# An antibody Fv against a Crenobacter LprI-like domain

The starting design is an antibody Fv that sits across helices and loops of the LprI-like (lysozyme inhibitor) N-terminal domain of a Crenobacter protein.

Target: MMKTAIAAALLAGLGLAGHAAAGPSYGKPFHACMERAGGVTQAMIECIGEELDRQDARLNRVYRERLSELVPARRALLQSVQRQWLRYRDANCGFYYDPDGGSIARVLAADCRLRMTAERADELDALGQR

Starting design: VH: QVQLQQSGPEDVKPGASVKISCKASGYSIDFRFSLWNWVKQSPGKGLEWLAHILGDIFTSYNPSLKSRATLTVDKSSSTVYLELRSLTSEDSSVYYCARRHVLFLSKLRVYWGQGTTVTVSS VL: DIVMTQTPSSLPVSLGDQASISCRSSQSLEDDGGVSWLEWYLQKPGQSPKLLIYKASNRASGVPDRFSGSGSGTDFTLKISRVEAEDLGIYYCFQFDLGRSTFGAGTKLELK

The predicted pose of the binder on its target:
Amino acid sequence: MMKTAIAAALLAGLGLAGHAAAGPSYGKPFHACMERAGGVTQAMIECIGEELDRQDARLNRVYRERLSELVPARRALLQSVQRQWLRYRDANCGFYYDPDGGSIARVLAADCRLRMTAERADELDALGQR
Amino acid sequence: QVQLQQSGPEDVKPGASVKISCKASGYSIDFRFSLWNWVKQSPGKGLEWLAHILGDIFTSYNPSLKSRATLTVDKSSSTVYLELRSLTSEDSSVYYCARRHVLFLSKLRVYWGQGTTVTVSS
Amino acid sequence: DIVMTQTPSSLPVSLGDQASISCRSSQSLEDDGGVSWLEWYLQKPGQSPKLLIYKASNRASGVPDRFSGSGSGTDFTLKISRVEAEDLGIYYCFQFDLGRSTFGAGTKLELK
């Protein structure tokens, strides 16, 4: 069991209100799509799904690149890790589908899959660029 | 207990802009599941929903704002901002922020700020 | 987009009375998961609104059981079984949506 202690750091002084950057790892097509969706659940899910297709393709590319750079024993380990990560992603994002959350839960579950996939692709990409 | 603290009152002239802050204190807020609403209440009037932002994925505005408003978020300080531009006397109101956690809607809690009075005088 | 019609605008009562407040939406509030996203708030003078009821019929934490919400689709009701002095104020219905949300105009619950 992991105990996480969060120490609050008080930063006095310059509170620059940062503008949230539009789409850190996603491109203009995603952001334009979400704006057009206007909060309509099905339309938002379709936008997320289109970006997930792009991020899944990216994940597969960087994953294959990392595998090609590893000796067989390390390759087998990464393959095992990736299978476990896929199961974890599916389970984790299934948890975000709150049965009492109605249509909002569908959006949150879709966002979870997109975000985890993009972050995993970033993680594997960073391994190769060190 | 989560508390929302809003910035202090604003006295401004017509045509000016204001930027109202709403800061969550207490526990660390998972921004992915936070939905922040802004609500306007004119003197002697009811509540009017103005806008909301869900995490970093979606923002929606009441058309009555006529594109004069922008919501922004500072994740590091758990603060949301409402910027209103081109103010008129009809913008003189109390502005509330309210935050909910959209993952746990079976035990909904909505936290409200104390309100920020904006007075636009000619 | 969605118009929320709240009746009555003013509801004079005596303490101990039952009170009933109606909220009607111009469109169904039921989402594709079967949930009606209708909330009730109480605002007392000089205070921020406080959540009473969510998802049409669920009481928020700390709300007395004399408050009950009912309805689905387009027609919703808030009932107070025995009005107490602390219940006086303005009640708002609110439709919550990821697109655009809307408040009703309010019902002032006041002593006769």
């Amino acid at each position: 069991m992991m105990k996480t202690a969060i120490a609050a750091a008080l930063l006095a002084g310059l509170g620059l209100a940062g503008h949230a950057a539009a789409g850190p790892s996603y491109g203009k097509p995603f952001h334009a799509c979400m704006e057009r969706a206007g909060g309509v659940t099905q339309a938002m899910i379709e936008c997320i799904g289109e970006e997930l297709d792009r991020q899944d393709a990216r994940l597969n590319r960087v994953y294959r690149e990392r595998l090609s750079e590893l000796v067989p024993a390390r390759r087998a380990l990464l393959q095992s890790v990736q299978r476990q990560w896929l199961r974890y992603r599916d389970a984790n994002c299934g948890f975000y589908y709150d049965p009492d959350g109605g249509s909002i839960a569908r959006v949150l579950a879709a966002d979870c899959r997109l975000r985890m996939t993009a972050e995993r692709a970033d993680e594997l990409d960073a391994l190769g660029q060190r | 207990q989560v508390q929302l603290q809003q910035s202090g009152p604003e006295d401004v002239k017509p045509g000016a802009s204001v930027k109202i802050s709403c800061k969550a204190s207490g526990y660390s807020i998972d921004f992915r599941f936070s939905l922040w609403n802004w609500v306007k209440q004119s003197p002697g009037k009811g509540l009017e929903w103005l806008a909301h932002i869900l995490g970093d994925i979606f923002t929606s505005y009441n058309p009555s704002l006529k594109s004069r408003a922008t919501l922004t978020v500072d994740k590091s300080s758990s603060t949301v901002y409402l910027e209103l531009r081109s103010l008129t006397s009809e913008d003189s109101s109390v502005y509330y922020c309210a935050r909910r956690h959209v993952l746990f809607l079976s035990k909904l809690r909505v936290y409200w700020g104390q309100g920020t009075t904006v007075t636009v005088s000619s | 987009d969605i118009v929320m019609t709240q009746t009555p605008s003013s509801l004079p009562v005596s303490l101990g009375d039952q009170a009933s407040i109606s909220c009607r939406s111009s469109q169904s509030l039921e989402d594709d998961g079967g949930v009606s996203w209708l909330e009730w708030y109480l605002q007392k003078p000089g205070q921020s609104p406080k959540l009473l009821i969510y998802k049409a019929s669920n009481r928020a934490s700390g709300v007395p059981d004399r408050f009950s919400g009912s309805g689905s689709g387009t027609d919703f009701t808030l009932k107070i079984s025995r009005v107490e002095a602390e219940d006086l104020g303005i009640y708002y219905c609110f439709q919550f949506d990821l697109g655009r949300s809307t408040f009703g105009a309010g019902t002032k619950l006041e002593l006769k």

Numbering is sequential along each chain. All structures and binding effects here come from computer prediction, not laboratory experiment.

The heavy chain covers the target's Tyr96, Leu108, Asp111 and Arg115 and reaches its Gly38–Gly39 loop. The light chain lies along target residues Asp100 to Arg106, and both chains touch Ile104.

## CDR-H3 and the interface edges

The first mutant is heavy-chain Leu103→Ile/Leu105→Ser with light-chain Leu98→His. Leu103 rests on the target's Tyr96, the other leucines on its Ile104. The mutant is predicted to underperform the starting design. The pose shifts, Ile103 meets the target's Asp98 and Leu108, and Ser105 and His98 lose contact. Removing hydrophobic cover from Ile104 may be the cost.

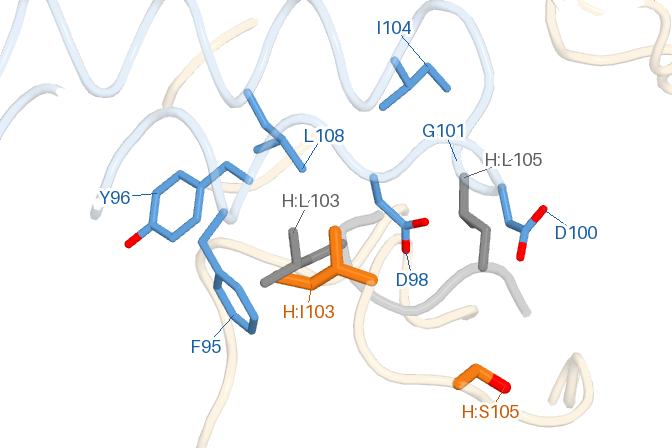
Heavy-chain Leu103→Ile/Leu105→Ser near Tyr96, Ile104 and Leu108, with old side chains gray, new ones orange and target residues blue. Here and below, any dashes link polar atoms that lie close in one sampled model; only those that persist from model to model count as bonds in the text.

Heavy-chain Asp56→Ser/Leu103→Thr with light-chain Lys55→Arg replaces a salt bridge to the target's Arg115, the Tyr96 contact and a hydrogen bond to its Asp100 backbone. Predicted binding holds about level, and the starting design stays. Ser56 loses the bridge and Thr103 only grazes target Leu108, while Arg55 keeps the bond and adds packing on Asp100. The lost contacts are apparently dispensable or compensated.

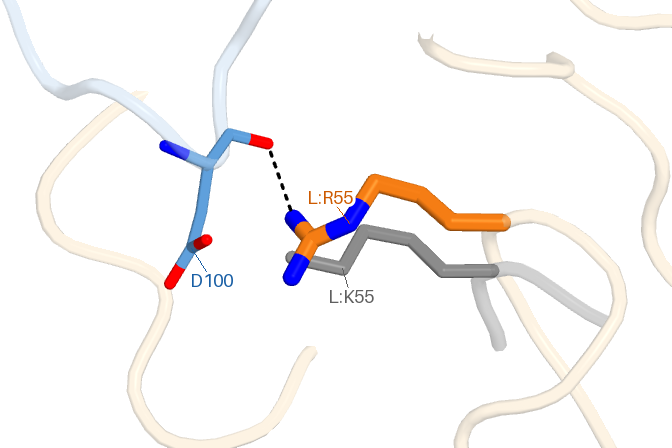
Light-chain Lys55→Arg beside target Asp100.

Next comes heavy-chain Thr59→Ser with light-chain Asp32→Ser/Gly99→Ala. Thr59 has no steady contact, Asp32 pairs with the target's Arg106, and Gly99 brushes its Gly38 and Gly39. With these changes, the target is predicted to be held more tightly, so this becomes the working design. In a shifted pose, Ala99 lies against target Gly39 and Val40 and bonds backbone to backbone with Gly39. That close fit plausibly outweighs the lost salt bridge.

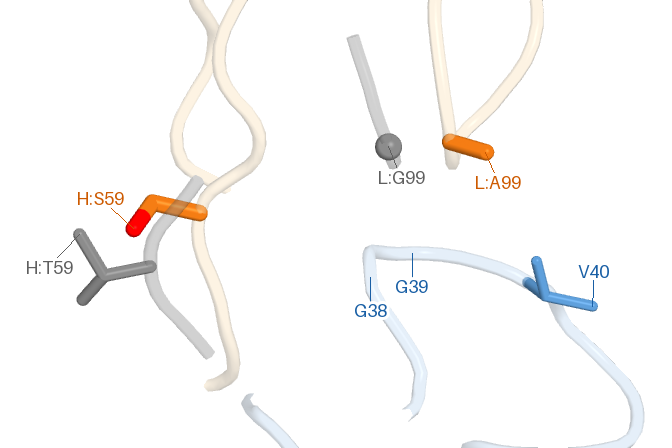
Light-chain Gly99→Ala and heavy-chain Thr59→Ser with target Gly38, Gly39 and Val40.

## Around the target's Tyr96 and Arg115

In heavy-chain Arg32→Thr/Asp56→Thr/Ile57→Val, the old residues respectively skim the target's Tyr96, Leu108 and Arg115, pair with Arg115, and rest on Asp111. The working design is predicted to be by far the better binder. The mutant has no reliable pose to inspect, but shortening Arg32 and Ile57 while removing the bridge may leave this patch unsupported.

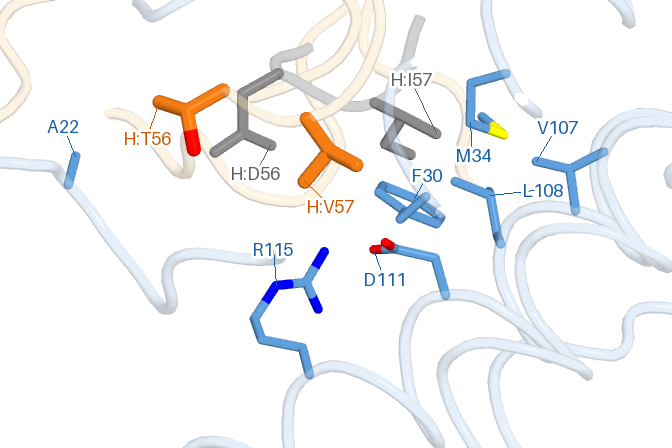
Heavy-chain Ile57→Val/Asp56→Thr near target Asp111 and Arg115.

Heavy-chain Phe33→Ile/Leu103→Gln with light-chain Ala99→Thr alters two residues on the target's Tyr96 and the one against its Gly39 and Val40. In the model, this binder underperforms the working design. The pose moves and both heavy-chain positions leave Tyr96, though Ile33 keeps target Leu108. Thr99 bonds to the Gly39 backbone but loses the packing, perhaps because a branched side chain fits that loop poorly.

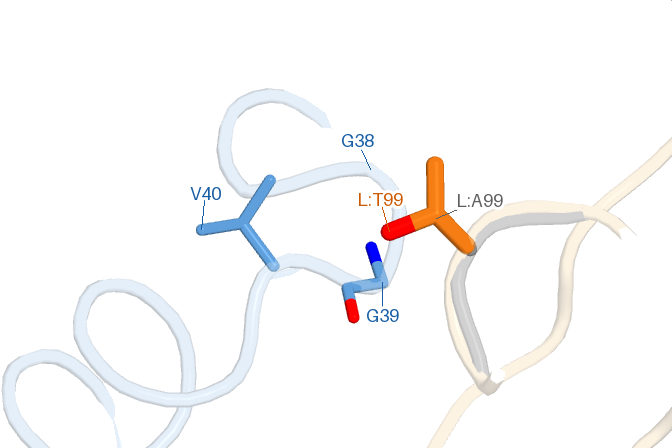
Light-chain Ala99→Thr by target Gly38, Gly39 and Val40, with the old binder laid onto the new pose.

Heavy-chain Phe31→Ser/Phe104→Tyr with light-chain Gly33→Ser changes peripheral residues, of which only Phe104 even grazes the target, at Asp98. Predicted binding improves, and this becomes the working design. Tyr104 settles on the target's Phe95, light-chain Ser33 bonds to its Pro99 backbone, and heavy-chain Leu54 reaches its Ile104. Any of these additions could contribute.

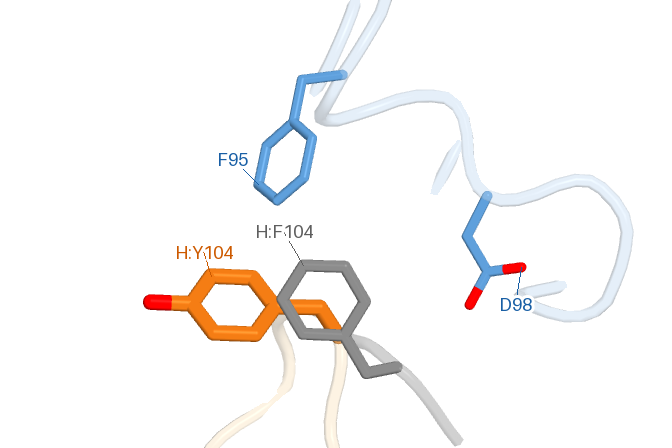
Heavy-chain Phe104→Tyr with target Phe95 and Asp98.

Heavy-chain Ser28→Phe/Arg32→Val/Ser60→Val/Tyr104→Ile follows. Ser28 is free, Arg32 lies against the target's Arg115 despite their like charges, Ser60 skims its glycine loop, and Tyr104 rests on its Phe95. Should these be adopted, the target is expected to be held more weakly. The pose shifts and Val60 gains target Gly38, but Val32 loses contact and Ile104 leaves Phe95. Arginine's reach and flat end group may matter more than the repulsion.

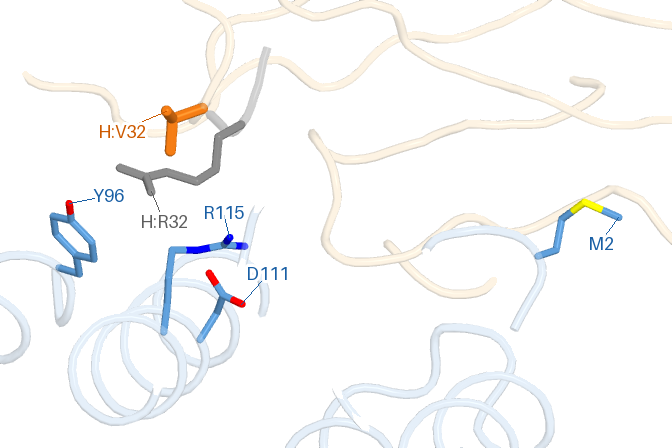
Heavy-chain Arg32→Val near target Tyr96, Asp111 and Arg115.

Heavy-chain Phe33→Ser/Asp56→Asn/Ser60→His/Leu103→Val affects the packing on the target's Tyr96 and Leu108, the Arg115 bridge and the slight glycine-loop contact. The working design remains the better predicted binder. In a shifted pose, Asn56 and His60 bond to the target backbone at Pro24 and Gly39, but Ser33 and Val103 abandon Tyr96. Polar bonds at the edges seem a poor trade for buried hydrophobic surface.

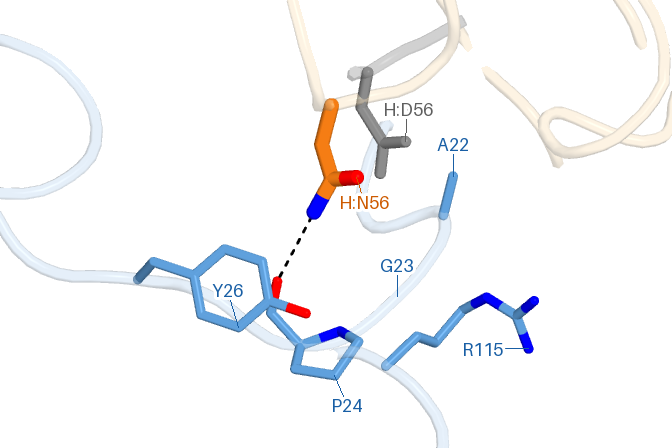
Heavy-chain Asp56→Asn near target Pro24 and Arg115.

Heavy-chain Arg32→Asp with light-chain Trp37→Leu/Leu98→Arg replaces residues lying respectively on the target's Arg115, its Gly101 and Gly102, and its Met44, Ser103 and Ile104. This mutant is predicted to fall far short of the working design, and no dependable pose emerges. Aspartate might complement Arg115, but losing the tryptophan ring or forcing a charge against Met44 and Ile104 could overwhelm any benefit.

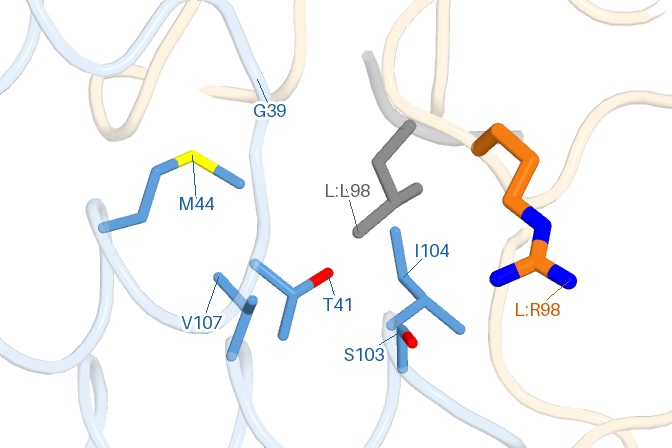
Light-chain Leu98→Arg near target Met44, Ser103 and Ile104, with the mutant laid onto the earlier design's pose.

Heavy-chain Phe33→Tyr/Asp56→Tyr with light-chain Ser32→Gly alters the ring on the target's Tyr96 and Leu108, the Arg115 bridge and a faint Arg106 contact. Computed binding worsens sharply. Tyr33 keeps its packing and hydrogen-bonds to Tyr96, while Tyr56 meets target Ala22. The pose shifts, and heavy-chain Leu54 leaves target Ile104. Since Ser56 appeared in a tolerated mutant, added bulk is a likelier culprit than the missing bridge.

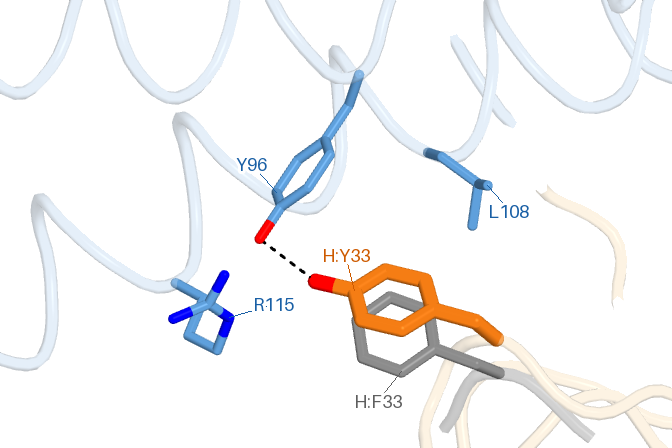
Heavy-chain Phe33→Tyr with target Tyr96, Leu108 and Arg115.

## The Ile104 helix and its surroundings

In heavy-chain Leu54→Met/Leu103→Tyr with light-chain Asp31→Ser, the old residues touch the target's Ile104, Tyr96 and, faintly, Gly102. With these changes, the target is predicted to be held much more weakly. Met54 only brushes target Val107 and Leu108, and the other two make no steady contact. Losing both leucine contacts may contribute, though the contacts hardly explain so large a drop.

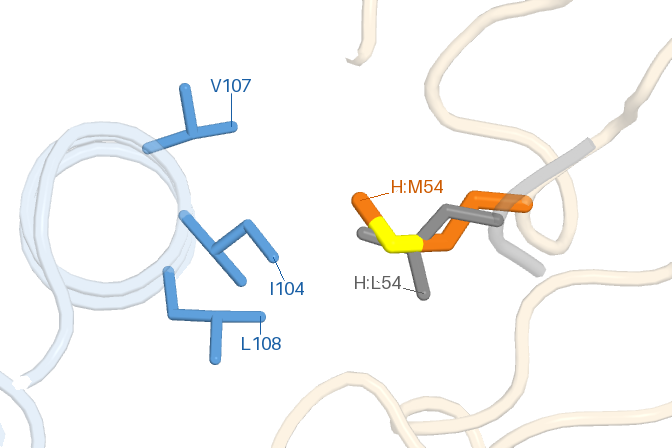
Heavy-chain Leu54→Met near target Ile104, Val107 and Leu108.

Heavy-chain Ser28→Pro/Arg32→Gly with light-chain Ser33→Val changes a free residue, the arginine on the target's Arg115, and the serine bonded to its Pro99. The model favors the working design as the better binder. Pro28 and Gly32 make no steady contact, and Val33, lacking a hydroxyl, only grazes Pro99. Either lost interaction could be responsible.

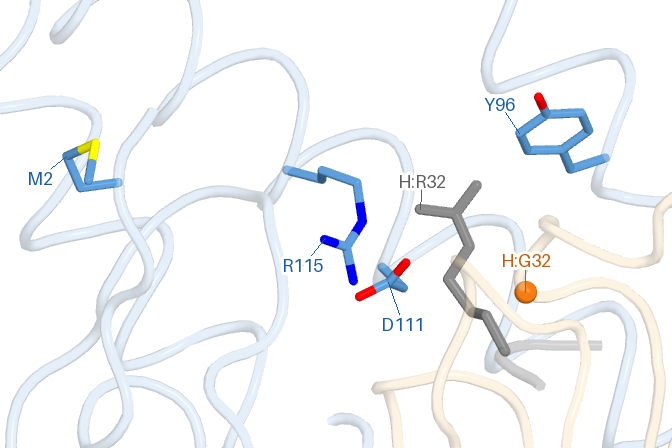
Heavy-chain Arg32→Gly near target Tyr96, Asp111 and Arg115.

Heavy-chain Phe33→Tyr/Ile57→Leu/Ser59→Asn revisits contacts with the target's Tyr96 and Leu108, its Asp111 and, marginally, its glycine loop. This binder is predicted to underperform the working design. Tyr33 bonds to Tyr96 and Arg115, and Leu57 adds target Met34. Yet the pose shifts, again separating heavy-chain Leu54 from target Ile104 and light-chain Ser33 from target Pro99. Local gains may be upsetting the fit elsewhere.

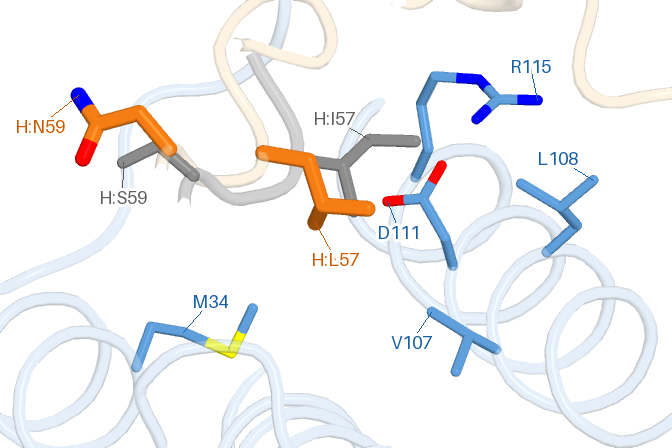
Heavy-chain Ile57→Leu/Ser59→Asn with target Met34 and Asp111.

Heavy-chain Ser31→Phe restores the original residue, alongside light-chain Ser36→Thr/Ala56→Val/Leu98→Asn. Only Leu98 has steady contacts, with the target's Met44, Ser103 and Ile104. Modelled binding improves, making this the working design. Asn98 keeps Met44 and Ile104 and hydrogen-bonds to target Thr41. As the pose adjusts, light-chain Asp31 bonds to Ser103, although light-chain Ser33 loses its Pro99 bond. Asparagine, similar to leucine in size but polar, plausibly suits this mixed surface.

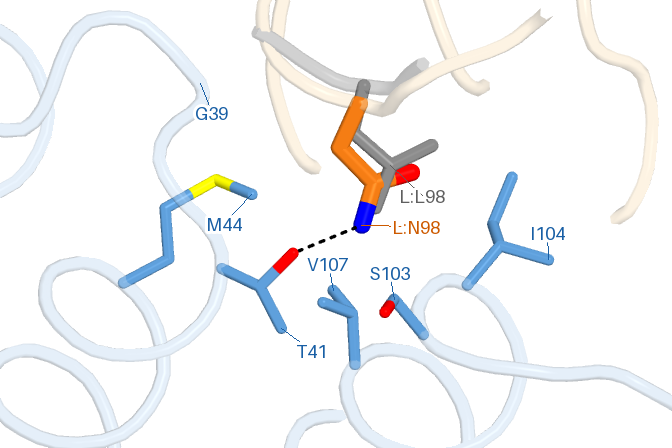
Light-chain Leu98→Asn with target Thr41, Met44 and Ile104.

Heavy-chain Tyr104→Trp with light-chain Ser33→Trp/Asn98→Gly replaces residues that now graze the target's Asp98, rest on its Gly102, and engage its Thr41, Met44 and Ile104. Should these be adopted, the predicted hold on the target is far weaker. Trp104 meets target Asp100, and Trp33 spreads over target Tyr97 to Pro99 and Arg106. But Gly98 keeps only glancing contacts, and the Ser103 bonds disappear. The large rings may displace a binder that has also lost an anchor.

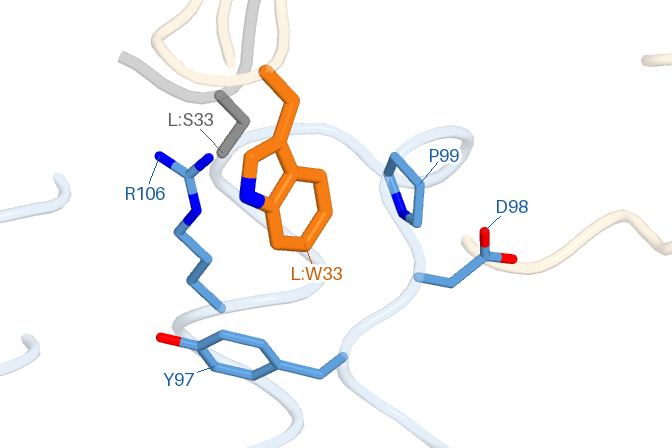
Light-chain Ser33→Trp with target Tyr97, Asp98, Pro99 and Arg106, the old binder laid onto the new pose.

## What the target wants

The best design carries heavy-chain Thr59→Ser/Phe104→Tyr and light-chain Asp32→Ser/Gly33→Ser/Ser36→Thr/Ala56→Val/Leu98→Asn/Gly99→Ala. It is predicted to bind far better than the start, with a confidently modelled interface.

Final design: VH: QVQLQQSGPEDVKPGASVKISCKASGYSIDFRFSLWNWVKQSPGKGLEWLAHILGDIFSSYNPSLKSRATLTVDKSSSTVYLELRSLTSEDSSVYYCARRHVLYLSKLRVYWGQGTTVTVSS VL: DIVMTQTPSSLPVSLGDQASISCRSSQSLEDSSGVTWLEWYLQKPGQSPKLLIYKVSNRASGVPDRFSGSGSGTDFTLKISRVEAEDLGIYYCFQFDNARSTFGAGTKLELK

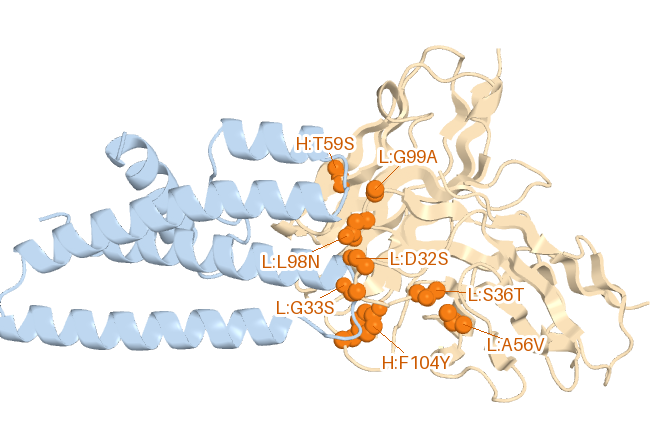
The final complex, with target pale blue, binder pale orange and side chains that differ from the start as orange spheres.

Because changes came in groups, single-position preferences are inferences. The predictions favor a hydrophobic center: heavy-chain Phe33 on the target's Tyr96 and Leu108, Leu54 and Val102 on its Ile104, and Phe58 on its Met44 and Val107. Beside these, they favor heavy-chain Ile57 against target Asp111 and a long Arg32 reaching Tyr96 and Arg115. Heavy-chain Asp56 pairs with Arg115, though that bridge appears negotiable.

On the light chain, they favor compact residues: Ala99 against the target's Gly39 backbone, Asn98 bonding to its Thr41 while covering Met44 and Ile104, Asp31 bonding to its Ser103, and Ser33 beside its Gly102. A basic residue at light-chain 55 suits the target's Asp100 backbone.

The predictions argue against replacing heavy-chain Arg32 or Phe33, even with tyrosine at 33. They also disfavor large rings at heavy-chain 56 and 103 or light-chain 33, and histidine, arginine or glycine at light-chain 98. New contacts appear worthwhile only when the central fit survives.